# Antibody Fv substitutions against a putative pterin-4-alpha-carbinolamine dehydratase

Target, a putative pterin-4-alpha-carbinolamine dehydratase from Pseudomonadota: MPILLDDNALKVLKSEQTSWSFETDGRGMNIELKFDGFPSAIGFIMQVAIIADKMNHHPEWSNVYSTVKIRLTTHDAGGITDLDEALAKKIDKIALQLGAISI

Starting Fv, with heavy (HC) and light (LC) chains each numbered sequentially: VH: QVQLVESGPEMRKPGESLKISCKTSGYSFTNSRVAWVRQLPGKGLQWMGIIFPSDSDARYHPSVQGHVTMSTDSSLTTAYLQWSSLKASDTGIYYCARPDPSTRPSHELASWGQGTLVTVSS VL: DIQLTQSPDSLAVSLGERATINCKSSQSLFFNPTKKSWLAWYQHKSGQPPKLLFFWASTRASGVSDRFSGSGSGTDFTLTIDNLQAEDVALYYCQHYQSVPYNFGQGTKLEIK

Modelled complex:
């Protein structure tokens, strides 16, 4: 069962995940990633998809050429949960491994 | 072996245009990135921006946004830095540089061109 | 934007001695997933392009003498040159690469005393 992040947990997440932008209503978090080329962007998407499937927790995302935009939220909880935090940390690692720049 | 060879020194007057080049070899140009770094007289190194040849997407330091244009030609494996109207304050040395993809995660500038001296004076 | 401040602006050190150059970031460069910081060091000698010395603050680039060391994390970083040699006379720069723009520090001029 996903657990909505309390104010302290959210404050810590914001301070540690400076590449992510947090929605003013607290419902979601967003990142824009730029890769060297389309193959790297697709490779990133596939690796994240595998993790998202295992977690049964999926991002809202789009891809245009070598850019990937991602929004994380937990609809049932009405905000950012421990699942969003866990997936964001995995996304950060995979993005790094594939040489992404956060915009 | 990765190499970046820049075009030769340039002399211009204020208001003139200029396009300098950075010819690359020894790696996959299309799926890479190229940064531009300058040194103005009496100043340190300044990161100017980065361009991704795959889609010609460029990101600029705010101090040069709107003043310079970065571009690439993948058939020539060449990156370009261009001014439509030079200022005397553009006088300086301009380097192209790129990260080494083998030093993951690679954003640091491992390979550098020799530099292009641009002189802008009346 | 993240700003880097180096200290000192210049220093003179006797041959064979230790030189210490500091770099302070306006915000933390620590990247929790890897436990490393988004910082590089460069050497810039007159008439040559800059040369990468360290990345991830403390990881030595290929071809860099073991007399050089990089240390620090978060906001405070140090470049140390042991057993100073004449060929070490140069300008030294830190640079972050956490988010664009990837600003350099203002530079530190190292001279032989």
């Amino acid at each position: 069962m996903p657990i909505l992040l309390d104010d302290n947990a959210l404050k810590v997440l914001k301070s540690e995940q400076t590449s992510w932008s947090f929605e003013t209503d607290g419902r979601g978090m967003n990142i824009e990633l730029k890769f060297d080329g389309f193959p790297s962007a697709i490779g990133f998407i596939m690796q994240v998809a595998i993790i998202a499937d295992k977690m049964n927790h999926h991002p809202e995302w789009s891809n245009v050429y070598s850019t990937v935009k991602i929004r994380l939220t937990t609809h049932d909880a009405g905000g950012i949960t421990d699942l969003d935090e866990a997936l964001a940390k995995k996304i950060d690692k995979i993005a790094l491994q594939l040489g992404a720049i956060s915009i | 072996q990765v190499q970046l060879v820049e075009s030769g020194p340039e002399m211009r007057k204020p208001g003139e245009s200029l396009k300098i080049s950075c010819k690359t070899s020894g790696y996959s140009f299309t799926n890479s990135r190229v940064a531009w770094v300058r040194q103005l007289p009496g100043k340190g190194l300044q990161w100017m921006g980065i361009i991704f040849p795959s889609d010609s997407d460029a990101r600029y330091h705010p101090s040069v946004q709107g003043h310079v244009t970065m571009s690439t030609d993948s058939s020539l494996t060449t990156a370009y830095l261009q001014w439509s109207s030079l200022k005397a304050s553009d006088t300086g040395i301009y380097y192209c540089a790129r990260p080494d993809p083998s030093t993951r995660p690679s954003h640091e500038l491992a390979s550098w061109g020799q530099g292009t001296l641009v002189t802008v004076s009346s | 934007d993240i700003q880097l401040t180096q200290s000192p602006d210049s220093l003179a050190v006797s041959l064979g001695e230790r030189a210490t150059i500091n770099c302070k970031s306006s915000q933390s460069l620590f990247f929790n997933p890897t436990k490393k910081s988004w910082l590089a060091w460069y050497q810039h000698k007159s008439g040559q392009p800059p040369k990468l010395l360290f990345f991830w603050a403390s990881t030595r680039a290929s071809g860099v003498s073991d007399r050089f060391s990089g240390s620090g994390s978060g906001t405070d970083f140090t470049l140390t040159i042991d057993n100073l040699q004449a060929e070490d006379v140069a300008l030294y720069y830190c640079q972050h690469y956490q988010s664009v723009p990837y600003n350099f520090g203002q530079g530190t001029k190292l001279e032989i005393k």

All structures and binding outcomes here are computed, and none is measured at the bench.

## Design 1: HC H107N

HC H107N moves predicted binding neither up nor down. This CDR-H3 histidine rests against target G99 and I101 and hydrogen-bonds to the A100 backbone. Asparagine only grazes target A100 and I101, and HC P105 loses its packing against target L96. These contacts appear dispensable, and the starting Fv remains the incumbent.

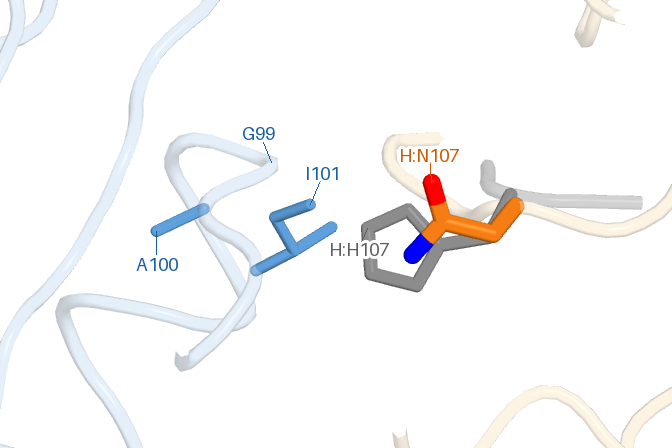
HC H107N near target G99, A100 and I101, with the old side chain gray, the new one orange and target residues blue. Each close-up shows one of several predicted models, with close polar atoms joined by dashes; some don't hold up in repeat predictions, and the text doesn't count them.

## Design 2: HC R104K

Relative to the incumbent, HC R104K makes the modelled interaction neither stronger nor weaker. The CDR-H3 arginine only brushes target Q97 and G99, and lysine makes no lasting contact, so there seems little to lose. Arginine stays.

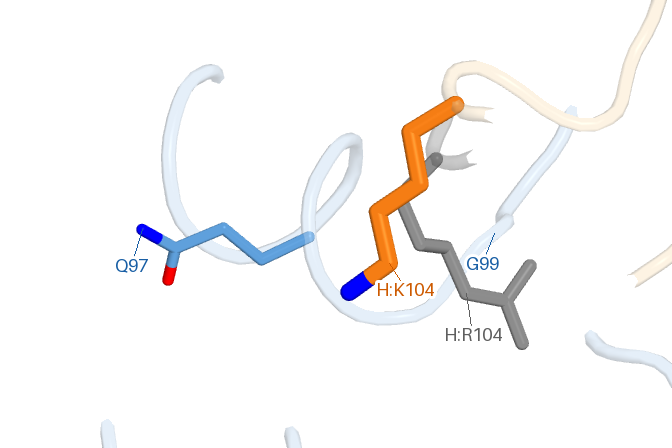
HC R104K near target Q97 and G99.

## Design 3: HC H107R + LC V100I

With HC H107R + LC V100I in place, the binder is predicted to outperform the incumbent, and replaces it. HC R107 gives up packing against target G99 but keeps the I101 contact and A100 backbone bond. In CDR-L3, valine skims target I101, whereas the larger isoleucine settles against target I103.

HC R104 now lies against target L96 and hydrogen-bonds to the L96 and Q97 backbone, while HC P105 eases away. Exposed carbonyls near a helix end may suit arginine, but neither substitution can be credited alone.

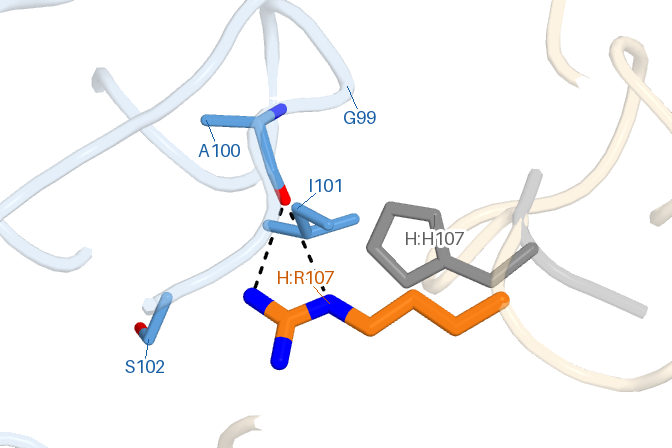
HC H107R near target G99, A100, I101 and S102.

## Design 4: HC R33K + HC P105T

HC R33K + HC P105T is a large loss for predicted binding. In CDR-H1, lysine keeps the salt bridge to target D36 and meets I101, but lacks arginine's bond to the G99 backbone. Threonine sits more firmly against target L96 than proline does, while HC R104 loses its hold on L96 and its packing against Q97. Either disruption could be responsible.

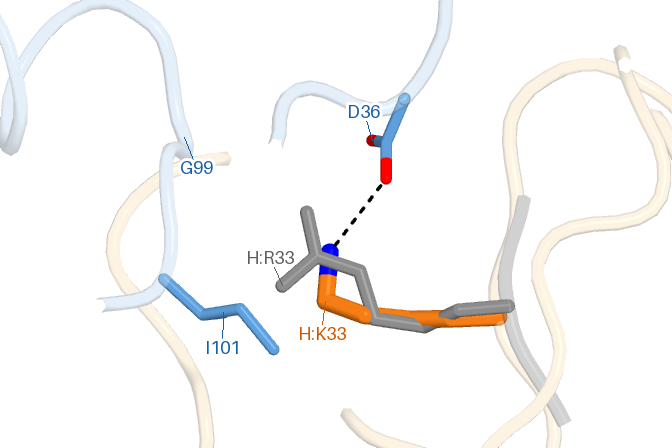
HC R33K near target D36, G99 and I101.

## Design 5: HC R33L

The computed binding verdict on HC R33L is much worsened. The variant cannot be placed reliably, so its contacts are unknown. Leucine can supply neither the salt bridge to target D36 nor the side-chain bond to G99, suggesting that this site needs arginine's combination of charge and hydrogen-bonding reach.

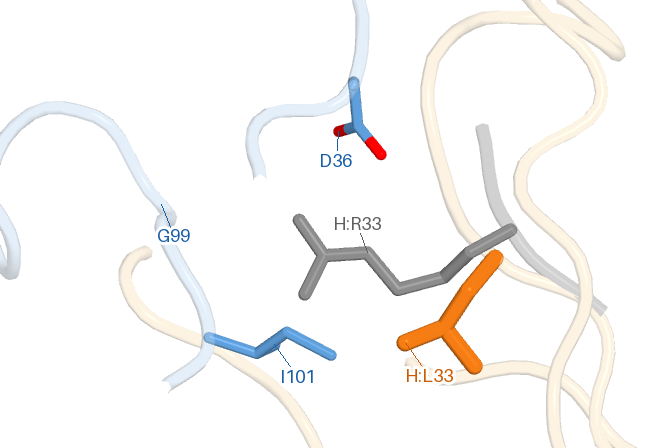
HC R33L overlaid on the earlier design's pose, near target D36, G99 and I101.

## Design 6: LC F30L + LC N32H

LC F30L + LC N32H moves predicted binding upward, and both CDR-L1 substitutions join the incumbent. Histidine leans against target E16, which asparagine hardly reaches, while LC position 30 loses its backbone hydrogen bond to target T18. The polar ring may cover glutamate better, though its contribution is not isolated.

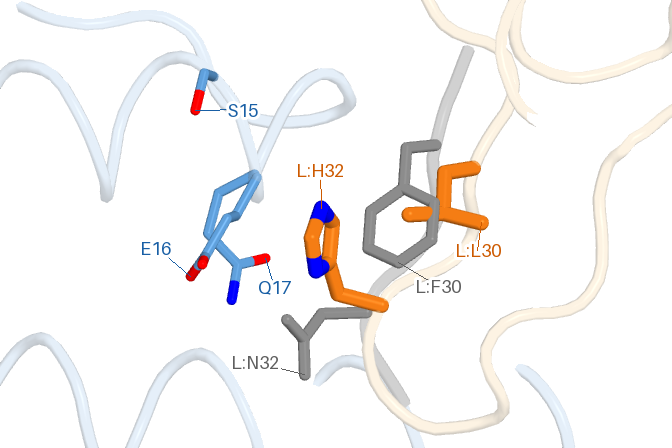
LC F30L + LC N32H near target S15, E16 and Q17.

## Design 7: HC F29S

Relative to the incumbent, HC F29S leaves the predicted interaction about as strong. Neither side chain at this CDR-H1 position engages the target consistently, which may explain the tolerance. The substitution is not kept.

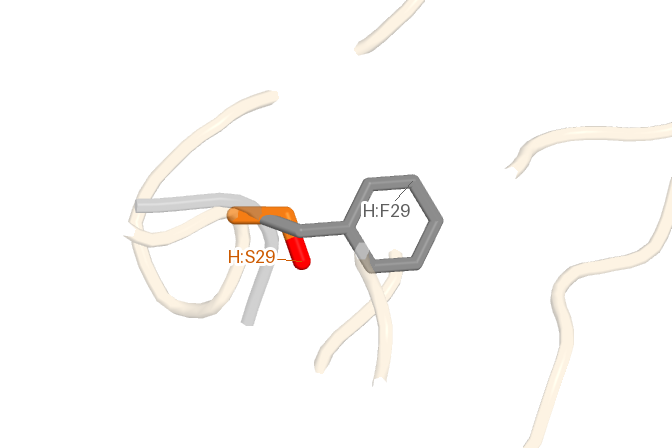
HC F29S, with no target residue close enough to draw.

## Design 8: HC F52R + HC R59F

With HC F52R + HC R59F in place, the binder is predicted to fall far below the incumbent. In the incumbent's CDR-H2, F52 nestles against target K34, F35 and I101, and HC R59 contacts target I103. The variant yields no dependable pose. Placing arginine in a largely nonpolar site beside a lysine is plausibly costly, although HC R59F may also contribute.

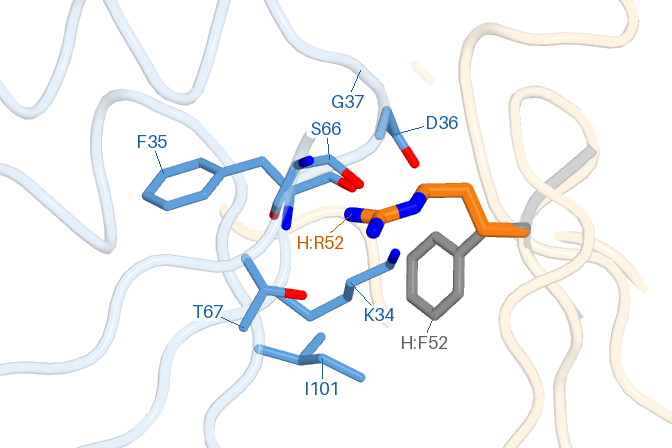
HC F52R overlaid on the earlier design's pose, near target residues including K34, F35, D36 and I101.

## Design 9: LC T34I

LC T34I is a gain for predicted binding and enters the incumbent. The CDR-L1 threonine has no persistent target contact, while isoleucine lightly touches target K93 and L96. Extra nonpolar surface may suit this helix face, but such light contacts explain the gain only partly.

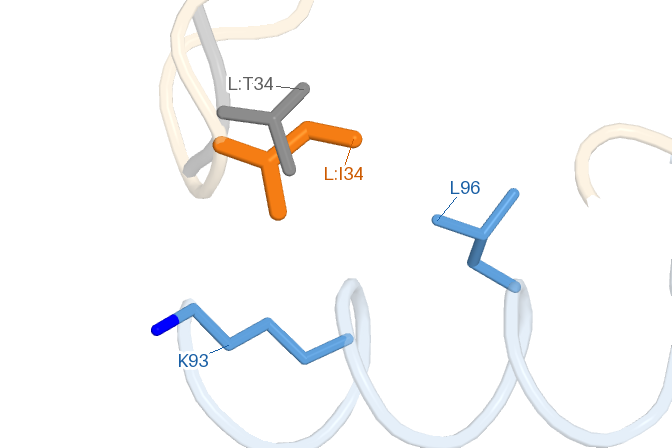
LC T34I near target K93 and L96.

## Design 10: HC S32N + LC W38I

For HC S32N + LC W38I, the verdict is sharply worsened predicted binding. HC position 32 grazes target D36 either way. LC W38 covers target L96, whereas isoleucine falls out of contact. HC R104 also loses its L96 packing and its bonds to the target backbone. Uncovering L96 is a likely cost, apparently outweighing new contacts between HC R33 and target D36.

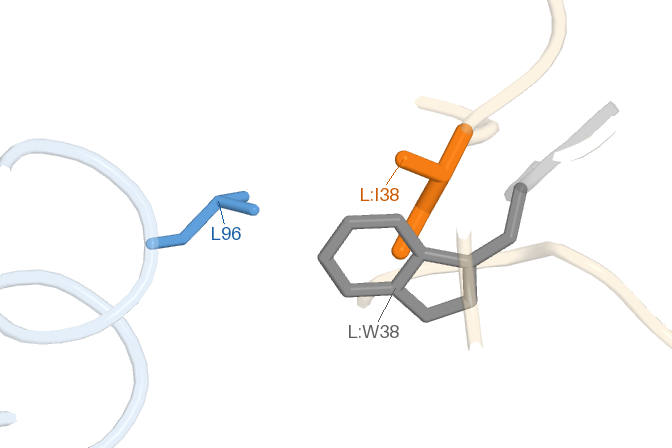
LC W38I near target L96.

## Design 11: LC F31L

LC F31L sends modelled binding steeply downward. The CDR-L1 phenylalanine spans target D92 and L96, but leucine retains only D92. Contacts appear elsewhere: HC R59 forms a salt bridge with target E32, LC P33 meets target K89, and LC I100 regains packing against target I103. They do not compensate, suggesting that a ring over L96 matters more.

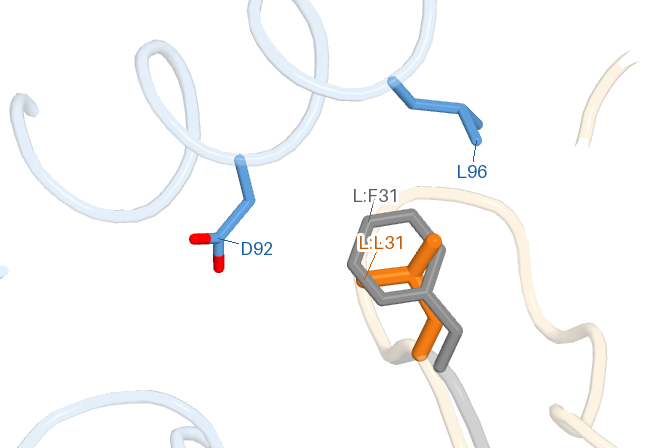
LC F31L near target D92 and L96.

## Design 12: LC F31Y + LC H32A

Relative to the incumbent, LC F31Y + LC H32A makes the predicted interaction weaker. Tyrosine preserves the contact with target L96 and trades packing against D92 for a bond to its backbone. Alanine still meets target E16, but LC P33 loses its packing against target K93. The hydroxyl may shift the loop, or alanine may offer too little surface.

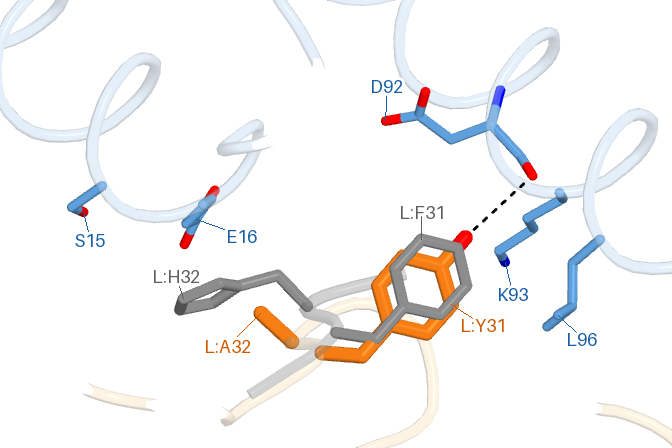
LC F31Y + LC H32A near target S15, E16, D92, K93 and L96.

## Design 13: HC S32R

With HC S32R in place, the binder is expected to roughly match the incumbent, which stays. Serine scarcely reaches target D36, while arginine lies against it and forms a salt bridge. HC R33 adds a backbone hydrogen bond there, but HC R104 loses its bond to target L96. These changes may cancel, or an already paired aspartate may have little more to offer.

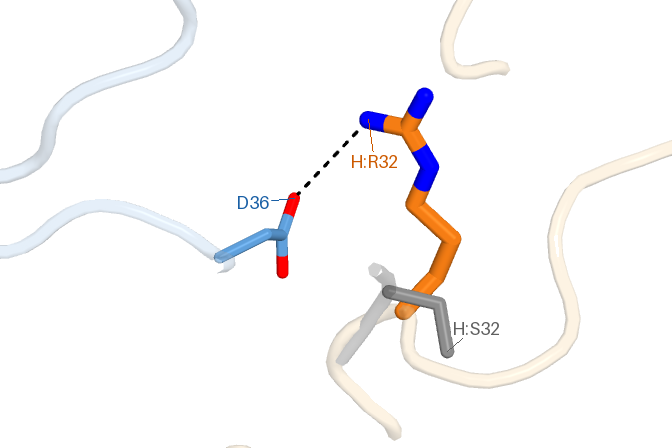
HC S32R near target D36.

## Design 14: HC R59N + LC W56F

HC R59N + LC W56F is a loss for computed binding. Asparagine only skims target I103, where arginine's longer chain packs. In CDR-L2, phenylalanine keeps tryptophan's contact with target L96 using a smaller ring. Reduced coverage of either hydrophobic residue could account for the decline.

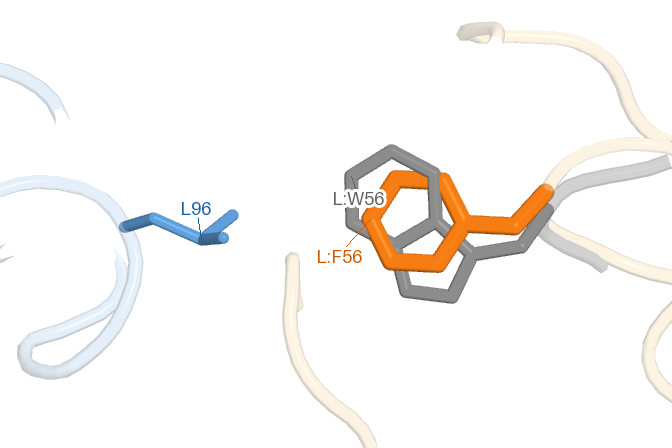
LC W56F near target L96.

## Design 15: LC P33R + LC W38Y

The modelled binding verdict on LC P33R + LC W38Y is greatly worsened. Proline rests against target K93, whereas arginine brings positive charge near both K90 and K93. Tyrosine keeps little of tryptophan's contact with target L96. HC P105 gains packing there, while HC R104 loses its bond to that residue's backbone. Repulsion and poorer aromatic coverage are both plausible causes.

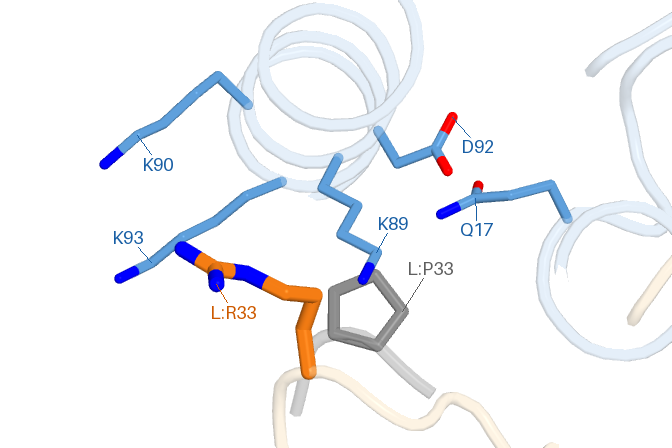
LC P33R near target Q17, K89, K90, D92 and K93.

## Design 16: HC F52S + LC H32F

HC F52S + LC H32F drives predicted binding far downward. Serine reduces the packing against target K34, F35 and I101 to a faint touch on K34. LC F32 contacts target E16 as histidine does, so the missing HC ring is the likelier cause, though the pair does not isolate it.

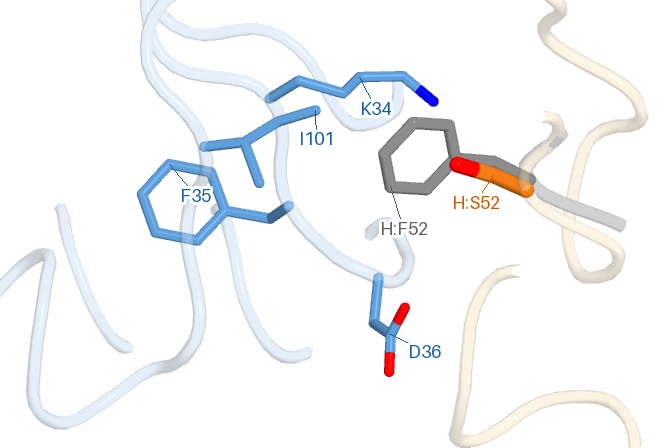
HC F52S near target K34, F35, D36 and I101.

## Design 17: HC F52L

Relative to the incumbent, HC F52L makes the computed interaction far weaker. Leucine contacts target D36 instead of K34, F35 and I101. HC R33 loses its salt bridge to target D36, while gaining a bond to the K34 backbone and contact with I101. Hydrophobicity alone seems insufficient: the flat ring may both fill this site and position the neighbouring arginine.

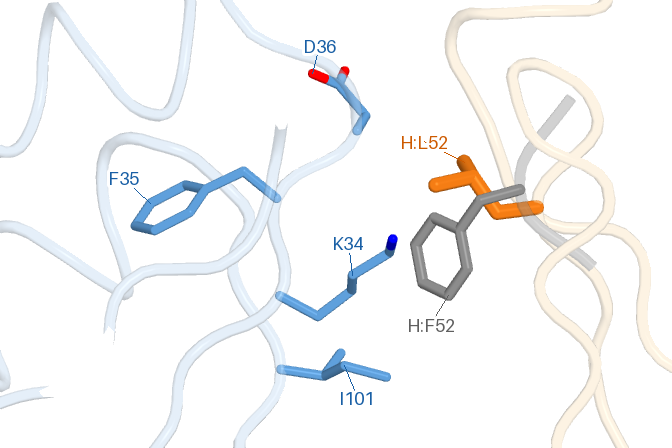
HC F52L near target K34, F35, D36 and I101.

## Final design

Design 9 is the overall best, with far better predicted binding than the start and a confidently modelled interface. It carries HC H107R + LC F30L + LC N32H + LC T34I + LC V100I.

Final sequence: VH: QVQLVESGPEMRKPGESLKISCKTSGYSFTNSRVAWVRQLPGKGLQWMGIIFPSDSDARYHPSVQGHVTMSTDSSLTTAYLQWSSLKASDTGIYYCARPDPSTRPSRELASWGQGTLVTVSS VL: DIQLTQSPDSLAVSLGERATINCKSSQSLLFHPIKKSWLAWYQHKSGQPPKLLFFWASTRASGVSDRFSGSGSGTDFTLTIDNLQAEDVALYYCQHYQSIPYNFGQGTKLEIK

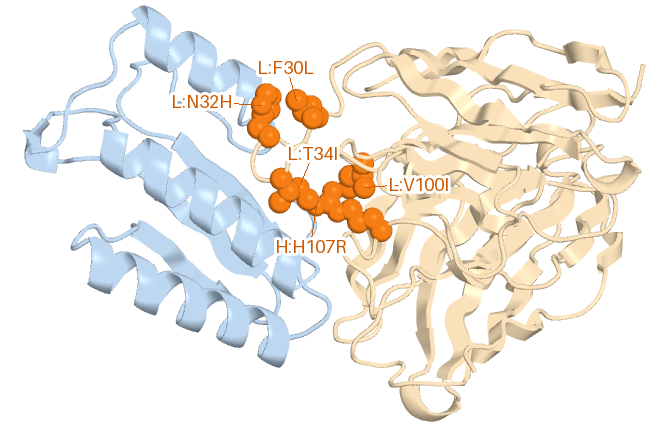
The final complex, with the target pale blue, the binder pale orange and side chains that differ from the start as orange spheres.

## What this target wants

Around target K34, F35, D36 and I101, the predictions favor phenylalanine at HC 52 and arginine at HC 33. Leucine alone at either position is very costly. HC D55 and D57 pair with target K34, and HC S54 bonds to the target D36 backbone, although these binder positions are never varied.

On the target helix, the predictions favor aromatic cover for L96 from LC F31, W38 and W56, with the clearest evidence for F31. HC R104 bonds to the backbone near this helix's end, and HC R107 to the following loop.

Predicted gains come from around these anchors: HC R107 together with LC I100, LC L30 together with LC H32, and nonpolar LC I34 alone. The predictions argue against shrinking the interface aromatics and, less certainly, against shortening HC R59 or placing positive charge beside target K34, K90 or K93. An added salt bridge or hydrogen bond does not by itself ensure better predicted binding.